The starting design is an 86-residue minibinder modelled against a MarR-family DNA-binding transcriptional regulator from Bradyrhizobium. Structures and outcomes here are computed rather than measured, so every effect on binding is a prediction.

Target sequence: MKMATQEQFDRALRDLIWNIVEIRAQLEEIDKSWAGLIGISEPQWLMLMAIDELDHGSGVSGIAVANKLGFHPAFITTQTKKLEQLEFLIRATSPDDARFLQISLTSKVRTEIAKLSDKRQAVNSTILNGLDEESLAYLNKRLNAIAKNSRLASQKLSLGLL

Starting design: DDALERKLFDALWHILERRAEGEPAEEAAREAGLTDPELARRVIEFVERNSDFPRDDEDALERFFREAAEDLGVPYPFDDDDDEFR

The two are predicted to dock like this:
């Protein structure tokens, strides 16, 4: 068994970074297409997707959406109010504390998103061509670890701890 | 300009968060990169005068940032939906 050199390891890291950069750019272009088809912006589309992911039946807070997306919380509130005006989401008082809002998707926006279902499935199948369920699960496990480590590294750098 | 305005609103949020954790506003302002002493003083004064609300109160938080824009004489940046201001 041959041990990897520092040069080989550095090259593999650069390959990973450039793969992530390209994947992000392509997913952004795809999301711009979905957003355009329902008459909203790409950041607004990301908010709908984040709300759908985070909502387990009682809505989600705007702070949770901001943390999920890495967006400023005031941007979330301002833009979700615009999405509420389109009747794409509801901003309702929390049953636990009426001072706090919970955000959920409306049936109107779910219907609009569902019209994209076949196209989104075809695009997702193209992206994942050649990956089976086990390979995807393993990849997600490793990418989750890298994402957590990247957030930690970024925090340490900003605080001068490196 | 847009870069300064964005930095200002990120700084306001940083200071608001750190004060809720008990950090002195002056230290939080330095961490946020407010190096102009007059701007830092105006920002700190605004936060100290206007931070009496729960941070999870989304509408109060939006009002805080809209009022900050007005007090500091800059446009509120989050009405635009492009990437530059997220």

The binder sits around a target helix that includes Pro73 through Lys82, together with the loop leading into it. From the binder's first helix, Trp13 rests against target His72 and Pro73, and the backbone of Phe9 hydrogen-bonds to that histidine. From its fourth helix, Leu61 meets target Pro73, and Phe65 covers target His72 and Ala74. Acidic residues on the same binder helix pair with target Lys81 and Arg91.

The binder's tail continues across the site, laying Phe78 against target His72, Ala74 and Phe75 and ending in Arg86, which forms a salt bridge with target Glu42. Elsewhere, binder Pro54 and Asp56 lean on Phe100 in a target loop. Each variant is made from the current lead, the best design so far, and compared with it. At the outset, that is the starting design.

Would the F78A+D83Y variant be expected to bind more weakly than the current lead, or more strongly?

Result: Far more weakly, most likely. Alanine removes the ring that binder Phe78 sets against target His72, Ala74 and Phe75. Tyrosine at binder position 83 removes a negative charge close to target Glu28 and Glu42, which might ease repulsion, yet the variant has no reliable placement on the target. The missing ring is a plausible cause, though this pair does not separate the two tail mutations. Neither is kept.

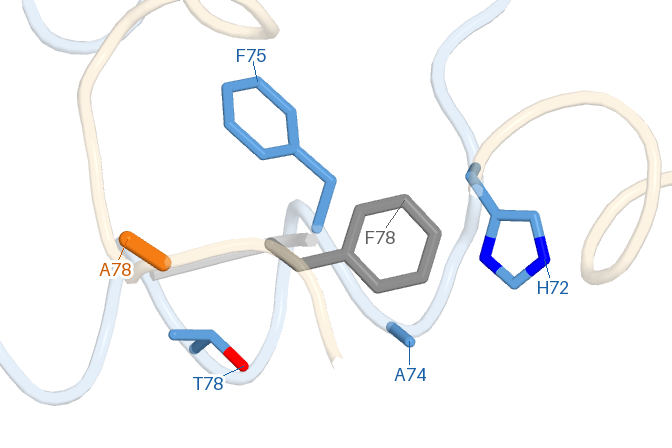
F78A laid onto the earlier design's pose, with the old side chain in gray, the new one in orange, and target His72, Ala74, Phe75 and Thr78 in blue. Here and below, any dashes link polar atoms that lie close in one sampled model; the text follows the consensus of the predictions, so the two can differ.

Is E58M+E62K something I'd regret ordering, as far as binding goes?

Result: Probably, since predicted binding gets much worse. Both positions lie on the binder's fourth helix. Glu58 hydrogen-bonds to the backbone of target Gly62, while binder Glu62 touches target Thr77, hydrogen-bonds to Thr78 and forms a salt bridge with Lys81. Methionine is a poor hydrogen-bond partner, and lysine would face target Lys81 with a like charge. Either could explain why no convincing complex forms in the model, and the current lead stands.

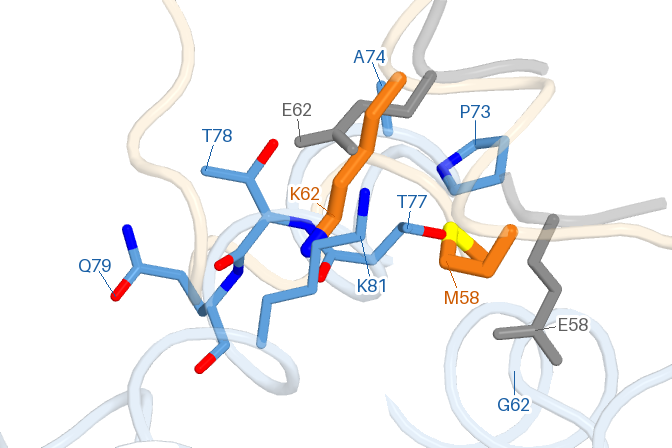
E58M+E62K superimposed on the earlier design's pose, near target Gly62, Thr77, Thr78 and Lys81.

Where does D10Q+E58Y belong: stronger binder, weaker binder, or no change?

Result: Weaker binder, by prediction. Position 10, on the binder's first helix, only grazes target His72 as either aspartate or glutamine. Binder Tyr58 keeps the hydrogen bond to the backbone of target Gly62 and spreads against target Gly62, Thr77, Arg91, Leu101 and Ile103. Meanwhile, binder Leu61 loses target Pro73, and binder Glu62 loses target Thr77. The bulky ring may win its contacts by displacing its own helix, although its effect is not isolated. Both mutations are dropped.

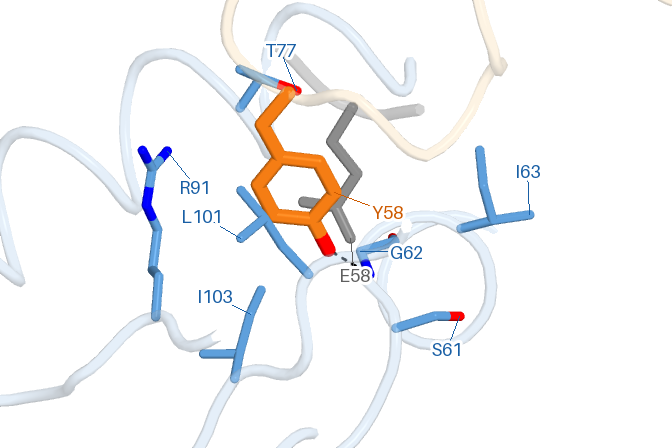
E58Y among target Gly62, Thr77, Arg91, Leu101 and Ile103.

What does E58T+D81Y do to binding?

Result: It greatly weakens predicted binding. In the current lead, binder Glu58 reaches the backbone of target Gly62, and Asp81 in the binder's tail rests on target Ser41. The variant cannot be placed with confidence, so its contacts are unknown. Threonine is shorter than glutamate and less suited to a helix, while tyrosine puts a large ring where a small acid sits. Either change may contribute, and neither is carried forward.

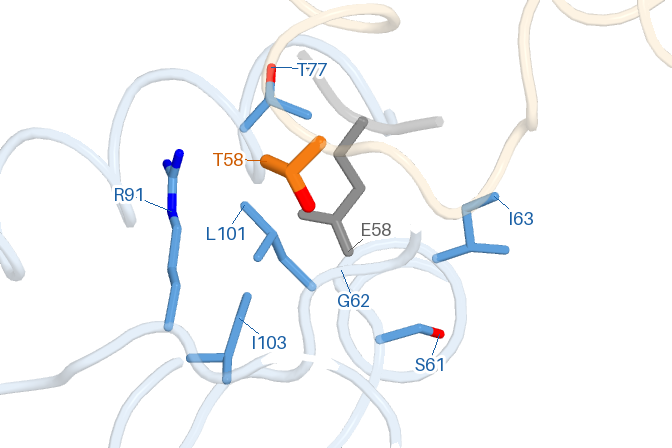
E58T with target Gly62, Thr77, Arg91 and Leu101.

Which way does affinity for the target move with F85L?

Result: Downward, according to the model. Phe85, near the end of the binder's tail, only brushes target Phe75, and leucine does the same. Farther away, binder Glu62 loses its packing against target Lys81. The local contacts do not explain the decline, and the current lead keeps its phenylalanine.

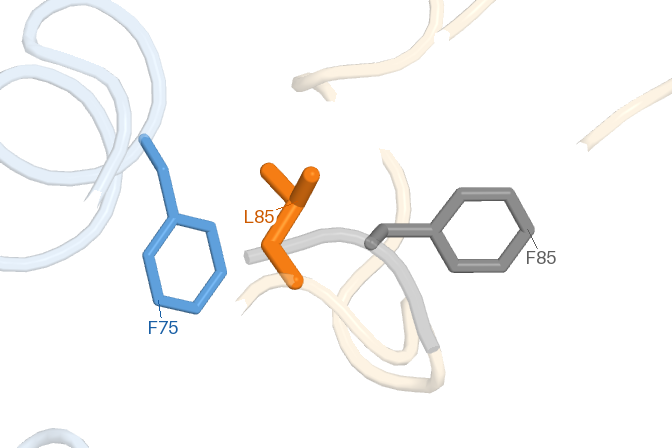
F85L beside target Phe75.

True or false: would F78E boost the binder's affinity for the target?

Result: False; predicted affinity falls steeply. The ring of binder Phe78 lies on a largely nonpolar patch formed by target His72, Ala74 and Phe75. With glutamate there, no dependable binding arrangement emerges. A carboxylate would probably have to shed water to occupy that patch while offering little of the ring's packing. Because this mutation comes alone, it shows that a change at position 78 is enough to undo the modelled complex. Phe78 stays.

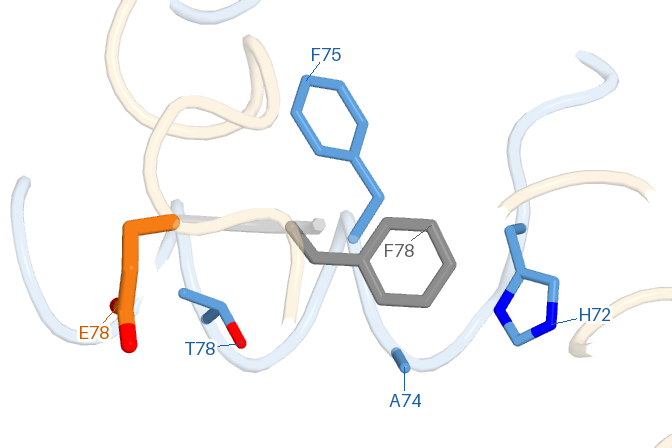
F78E overlaid on the earlier design's pose, with target His72, Ala74, Phe75 and Thr78.

Would the E5L+R6K variant bind the target more weakly than the current lead, or more strongly?

Result: More strongly, the prediction says. Both positions are on the binder's first helix, and neither has a lasting contact with the target before or after mutation. The differences appear on the fourth helix. Binder Glu58 leaves the backbone of target Gly62 to pack against and hydrogen-bond with target Thr77, and it gains a salt bridge to target Arg91. Binder Asp59 gives up its salt bridges to target Lys81 and Arg91.

Leucine suits a helix and might subtly alter how the binder's fold settles, but any such effect is indirect, and neither mutation can take the credit alone. E5L+R6K becomes the current lead.

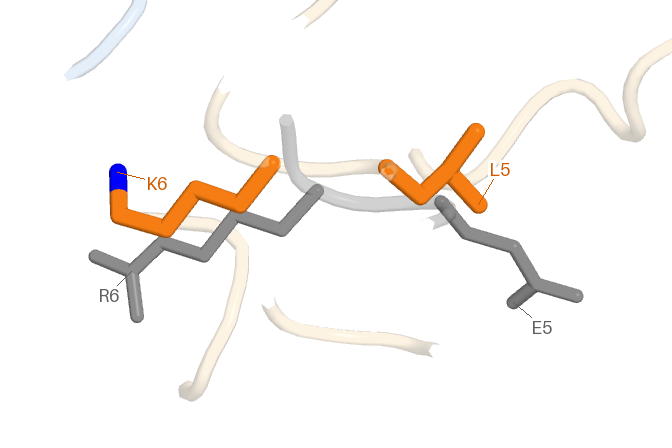
E5L+R6K on the binder, with no target residue near enough to be drawn.

Would I regret ordering L8A+F65E if binding is what matters?

Result: Probably; computed binding is far worse. Binder Leu8, on the first helix, makes no regular contact with the target, whereas Phe65 on the fourth covers target His72 and Ala74. The variant has no trustworthy bound position. Glutamate brings a charge to a surface that seems to suit a ring, and alanine at position 8 could loosen the binder's own packing. The two effects cannot be told apart, and both mutations are discarded.

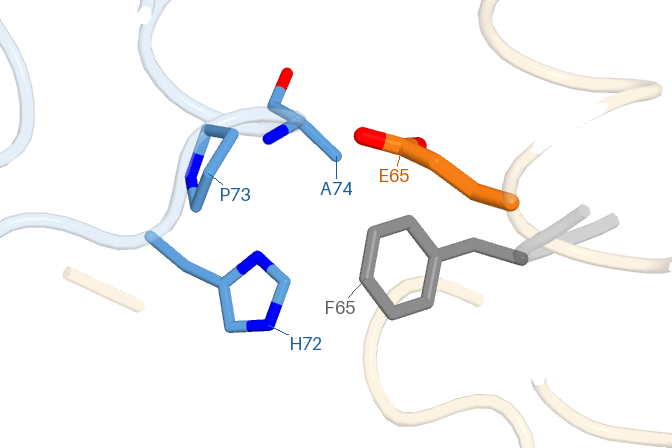
F65E next to target His72, Pro73 and Ala74.

Which bin does F78L+D81E fall into: stronger binder, weaker binder, or no change?

Result: A much weaker binder, as modelled. In the current lead, binder Phe78 still covers target His72, Ala74 and Phe75, and binder Asp81 now hydrogen-bonds to target Gln79 and pairs with Lys82. The mutations preserve hydrophobic character and negative charge, respectively, yet the variant's position on the target becomes uncertain. Shape or reach may therefore matter at one or both sites. The current lead is unchanged.

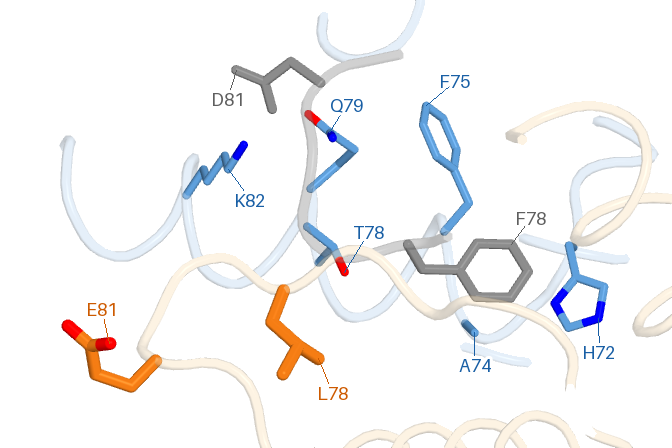
F78L+D81E placed on the earlier design's pose, with target His72, Ala74, Phe75, Gln79 and Lys82.

What happens to binding with E62Q+F78M?

Result: It is predicted to weaken sharply. Binder Glu62 lies against target Thr77 and forms a salt bridge with Lys81, and glutamine keeps its size but not its charge. Methionine at binder position 78 offers target His72, Ala74 and Phe75 a flexible chain in place of a flat ring. No credible complex is found, which could reflect either loss or both, and the pair is set aside.

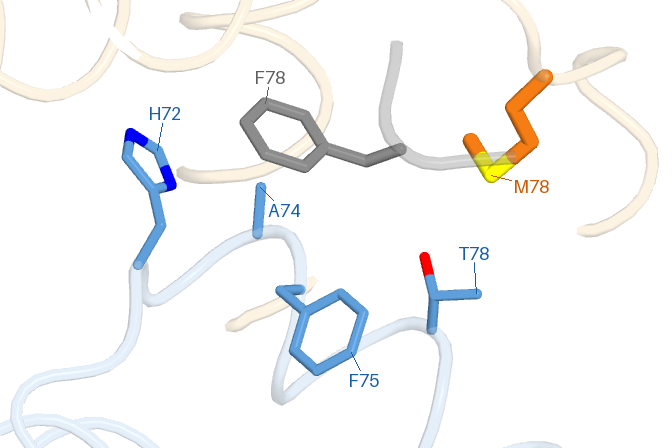
F78M laid onto the earlier design's pose, beside target His72, Ala74, Phe75 and Thr78.

In which direction does L61Y move affinity for the target?

Result: Downward, by prediction. Leu61 on the binder's fourth helix sits against target Pro73, which the larger tyrosine only skims. Binder Trp13 also loses its packing with target Ile63, as do binder Pro54 with target Phe100 and binder Glu58 with target Thr77. In exchange, binder Asp59 regains salt bridges to target Lys81 and Arg91, and binder Glu62 its hydrogen bond to target Thr78. The ring seems to shift the binder's seating, with the polar gains failing to repay the lost packing. Leu61 is retained.

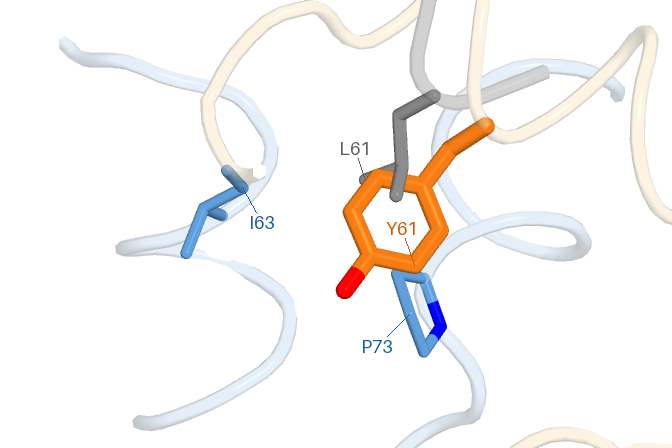
L61Y with target Ile63 and Pro73.

True or false: would E62R raise affinity for the target?

Result: False; expected affinity drops a long way. Binder Glu62 touches target Thr77 and pairs with the positive charge of target Lys81. Arginine is longer and itself positive, and the model no longer finds a clear way to seat the binder. Attraction has plausibly turned to repulsion. This single mutation supports a preference for an acid here, consistent with the earlier pairs containing lysine or glutamine at this position. Glu62 stays.

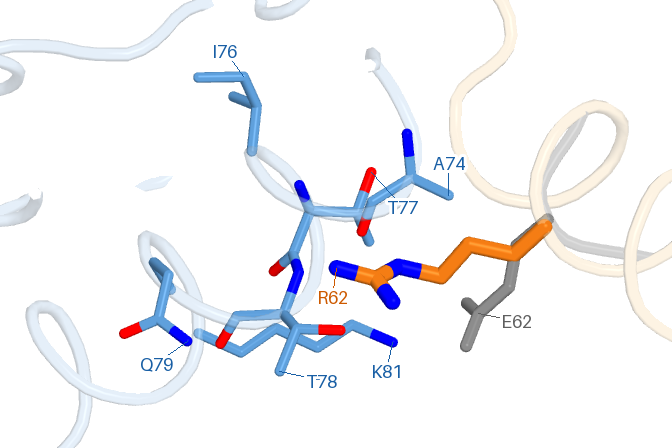
E62R superimposed on the earlier design's pose, near target Thr77, Thr78 and Lys81.

Would E58L+F78H hold the target more weakly than the current lead, or more strongly?

Result: Much more weakly, going by the model. Leucine cannot reproduce the hydrogen bond to target Thr77 or the salt bridge to target Arg91 that binder Glu58 makes. Histidine keeps a ring at binder position 78, but presents a smaller, more polar one to target His72, Ala74 and Phe75. The variant lacks a reliable bound structure, and the cost cannot be divided between its mutations. Neither is kept.

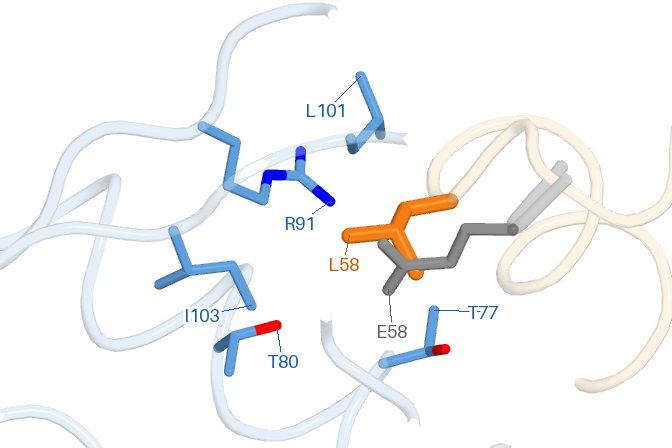
E58L among target Thr77, Thr80, Arg91, Leu101 and Ile103.

Is D56E an order I'd come to regret, in terms of binding?

Result: No, it improves predicted binding. Position 56 lies in the binder loop before the fourth helix, and both aspartate and glutamate rest against target Phe100. Glutamate keeps the charge and adds a methylene group, which may let it lie more comfortably along the ring, though the contacts show no new partner to account for the gain. D56E joins E5L+R6K in the current lead.

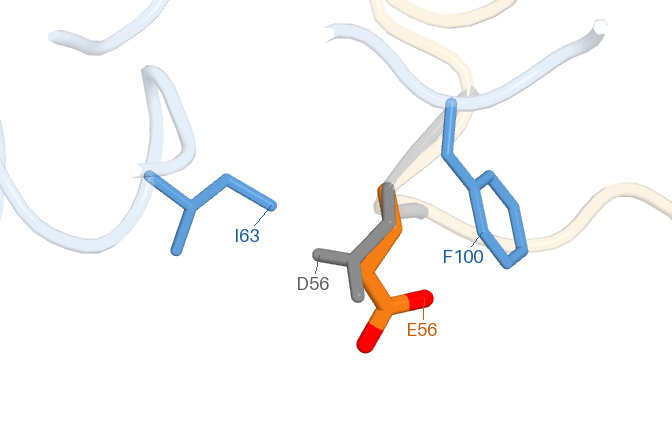
D56E with target Ile63 and Phe100.

How should I15V+I44V be sorted: stronger binder, weaker binder, or no change?

Result: No appreciable change is predicted. These residues sit on the binder's first and third helices, and neither engages the target consistently as isoleucine or valine. Each mutation trims away one carbon. Binder Glu58 loses its packing against target Thr77, with little apparent consequence. The pair seems tolerated but offers no advantage, so it is not carried forward.

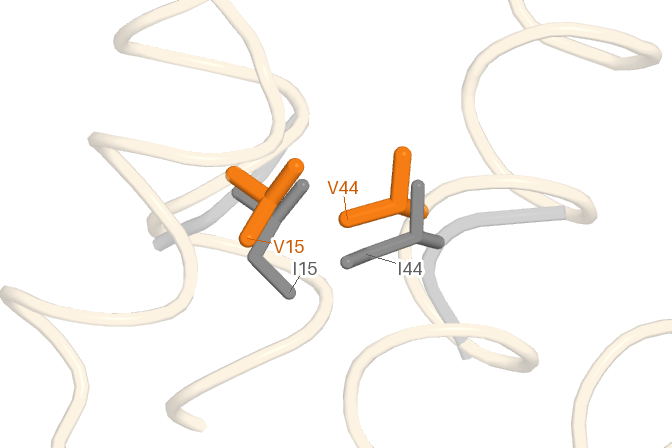
I15V+I44V on the binder, with no target residue close enough to be shown.

The best design overall is E5L+R6K+D56E. It is predicted to bind far better than the starting design, and its interface is modelled with confidence.

Final design: DDALLKKLFDALWHILERRAEGEPAEEAAREAGLTDPELARRVIEFVERNSDFPREDEDALERFFREAAEDLGVPYPFDDDDDEFR

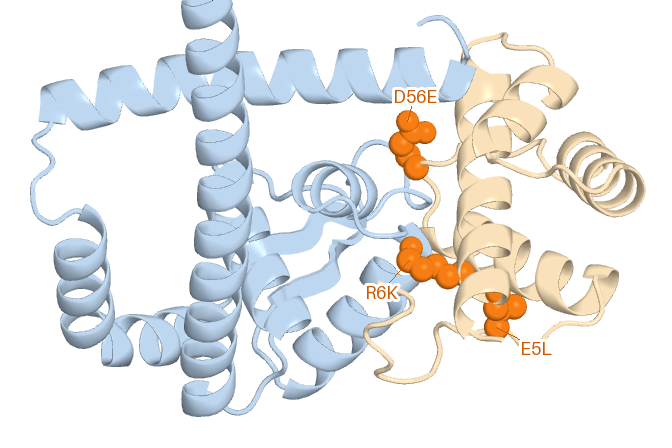
The whole final complex, with the target in pale blue, the binder in pale orange, and the side chains changed by E5L+R6K+D56E as orange spheres.

What does this target want from a binder?

The predictions favor well-fitted nonpolar side chains over target His72, Pro73, Ala74 and Phe75, supplied here by binder Trp13, Leu61, Phe65 and Phe78. Every variant that replaces Phe78 fares far worse, although only glutamate is tested alone. Leucine is preferred to tyrosine at binder position 61, and phenylalanine to leucine at 85. The case for Phe65 rests on a paired mutation, and that for Trp13 on contacts alone.

Around this patch, the predictions favor acids facing the target's positive charges: binder Glu62 with target Lys81 and, less directly tested, binder Glu58 with target Arg91 and binder Asp81 with target Lys82. Binder Arg86, never varied, supplies the opposite pairing with target Glu42. Glutamate is favored over aspartate at binder position 56, beside target Phe100, and binder Leu5 and Lys6 help as a pair from outside the interface.

The changes to avoid, on this modelled evidence, are placing a charge on the nonpolar patch, reversing the charge opposite target Lys81, and adding bulk to the binder's fourth helix at the expense of neighboring contacts.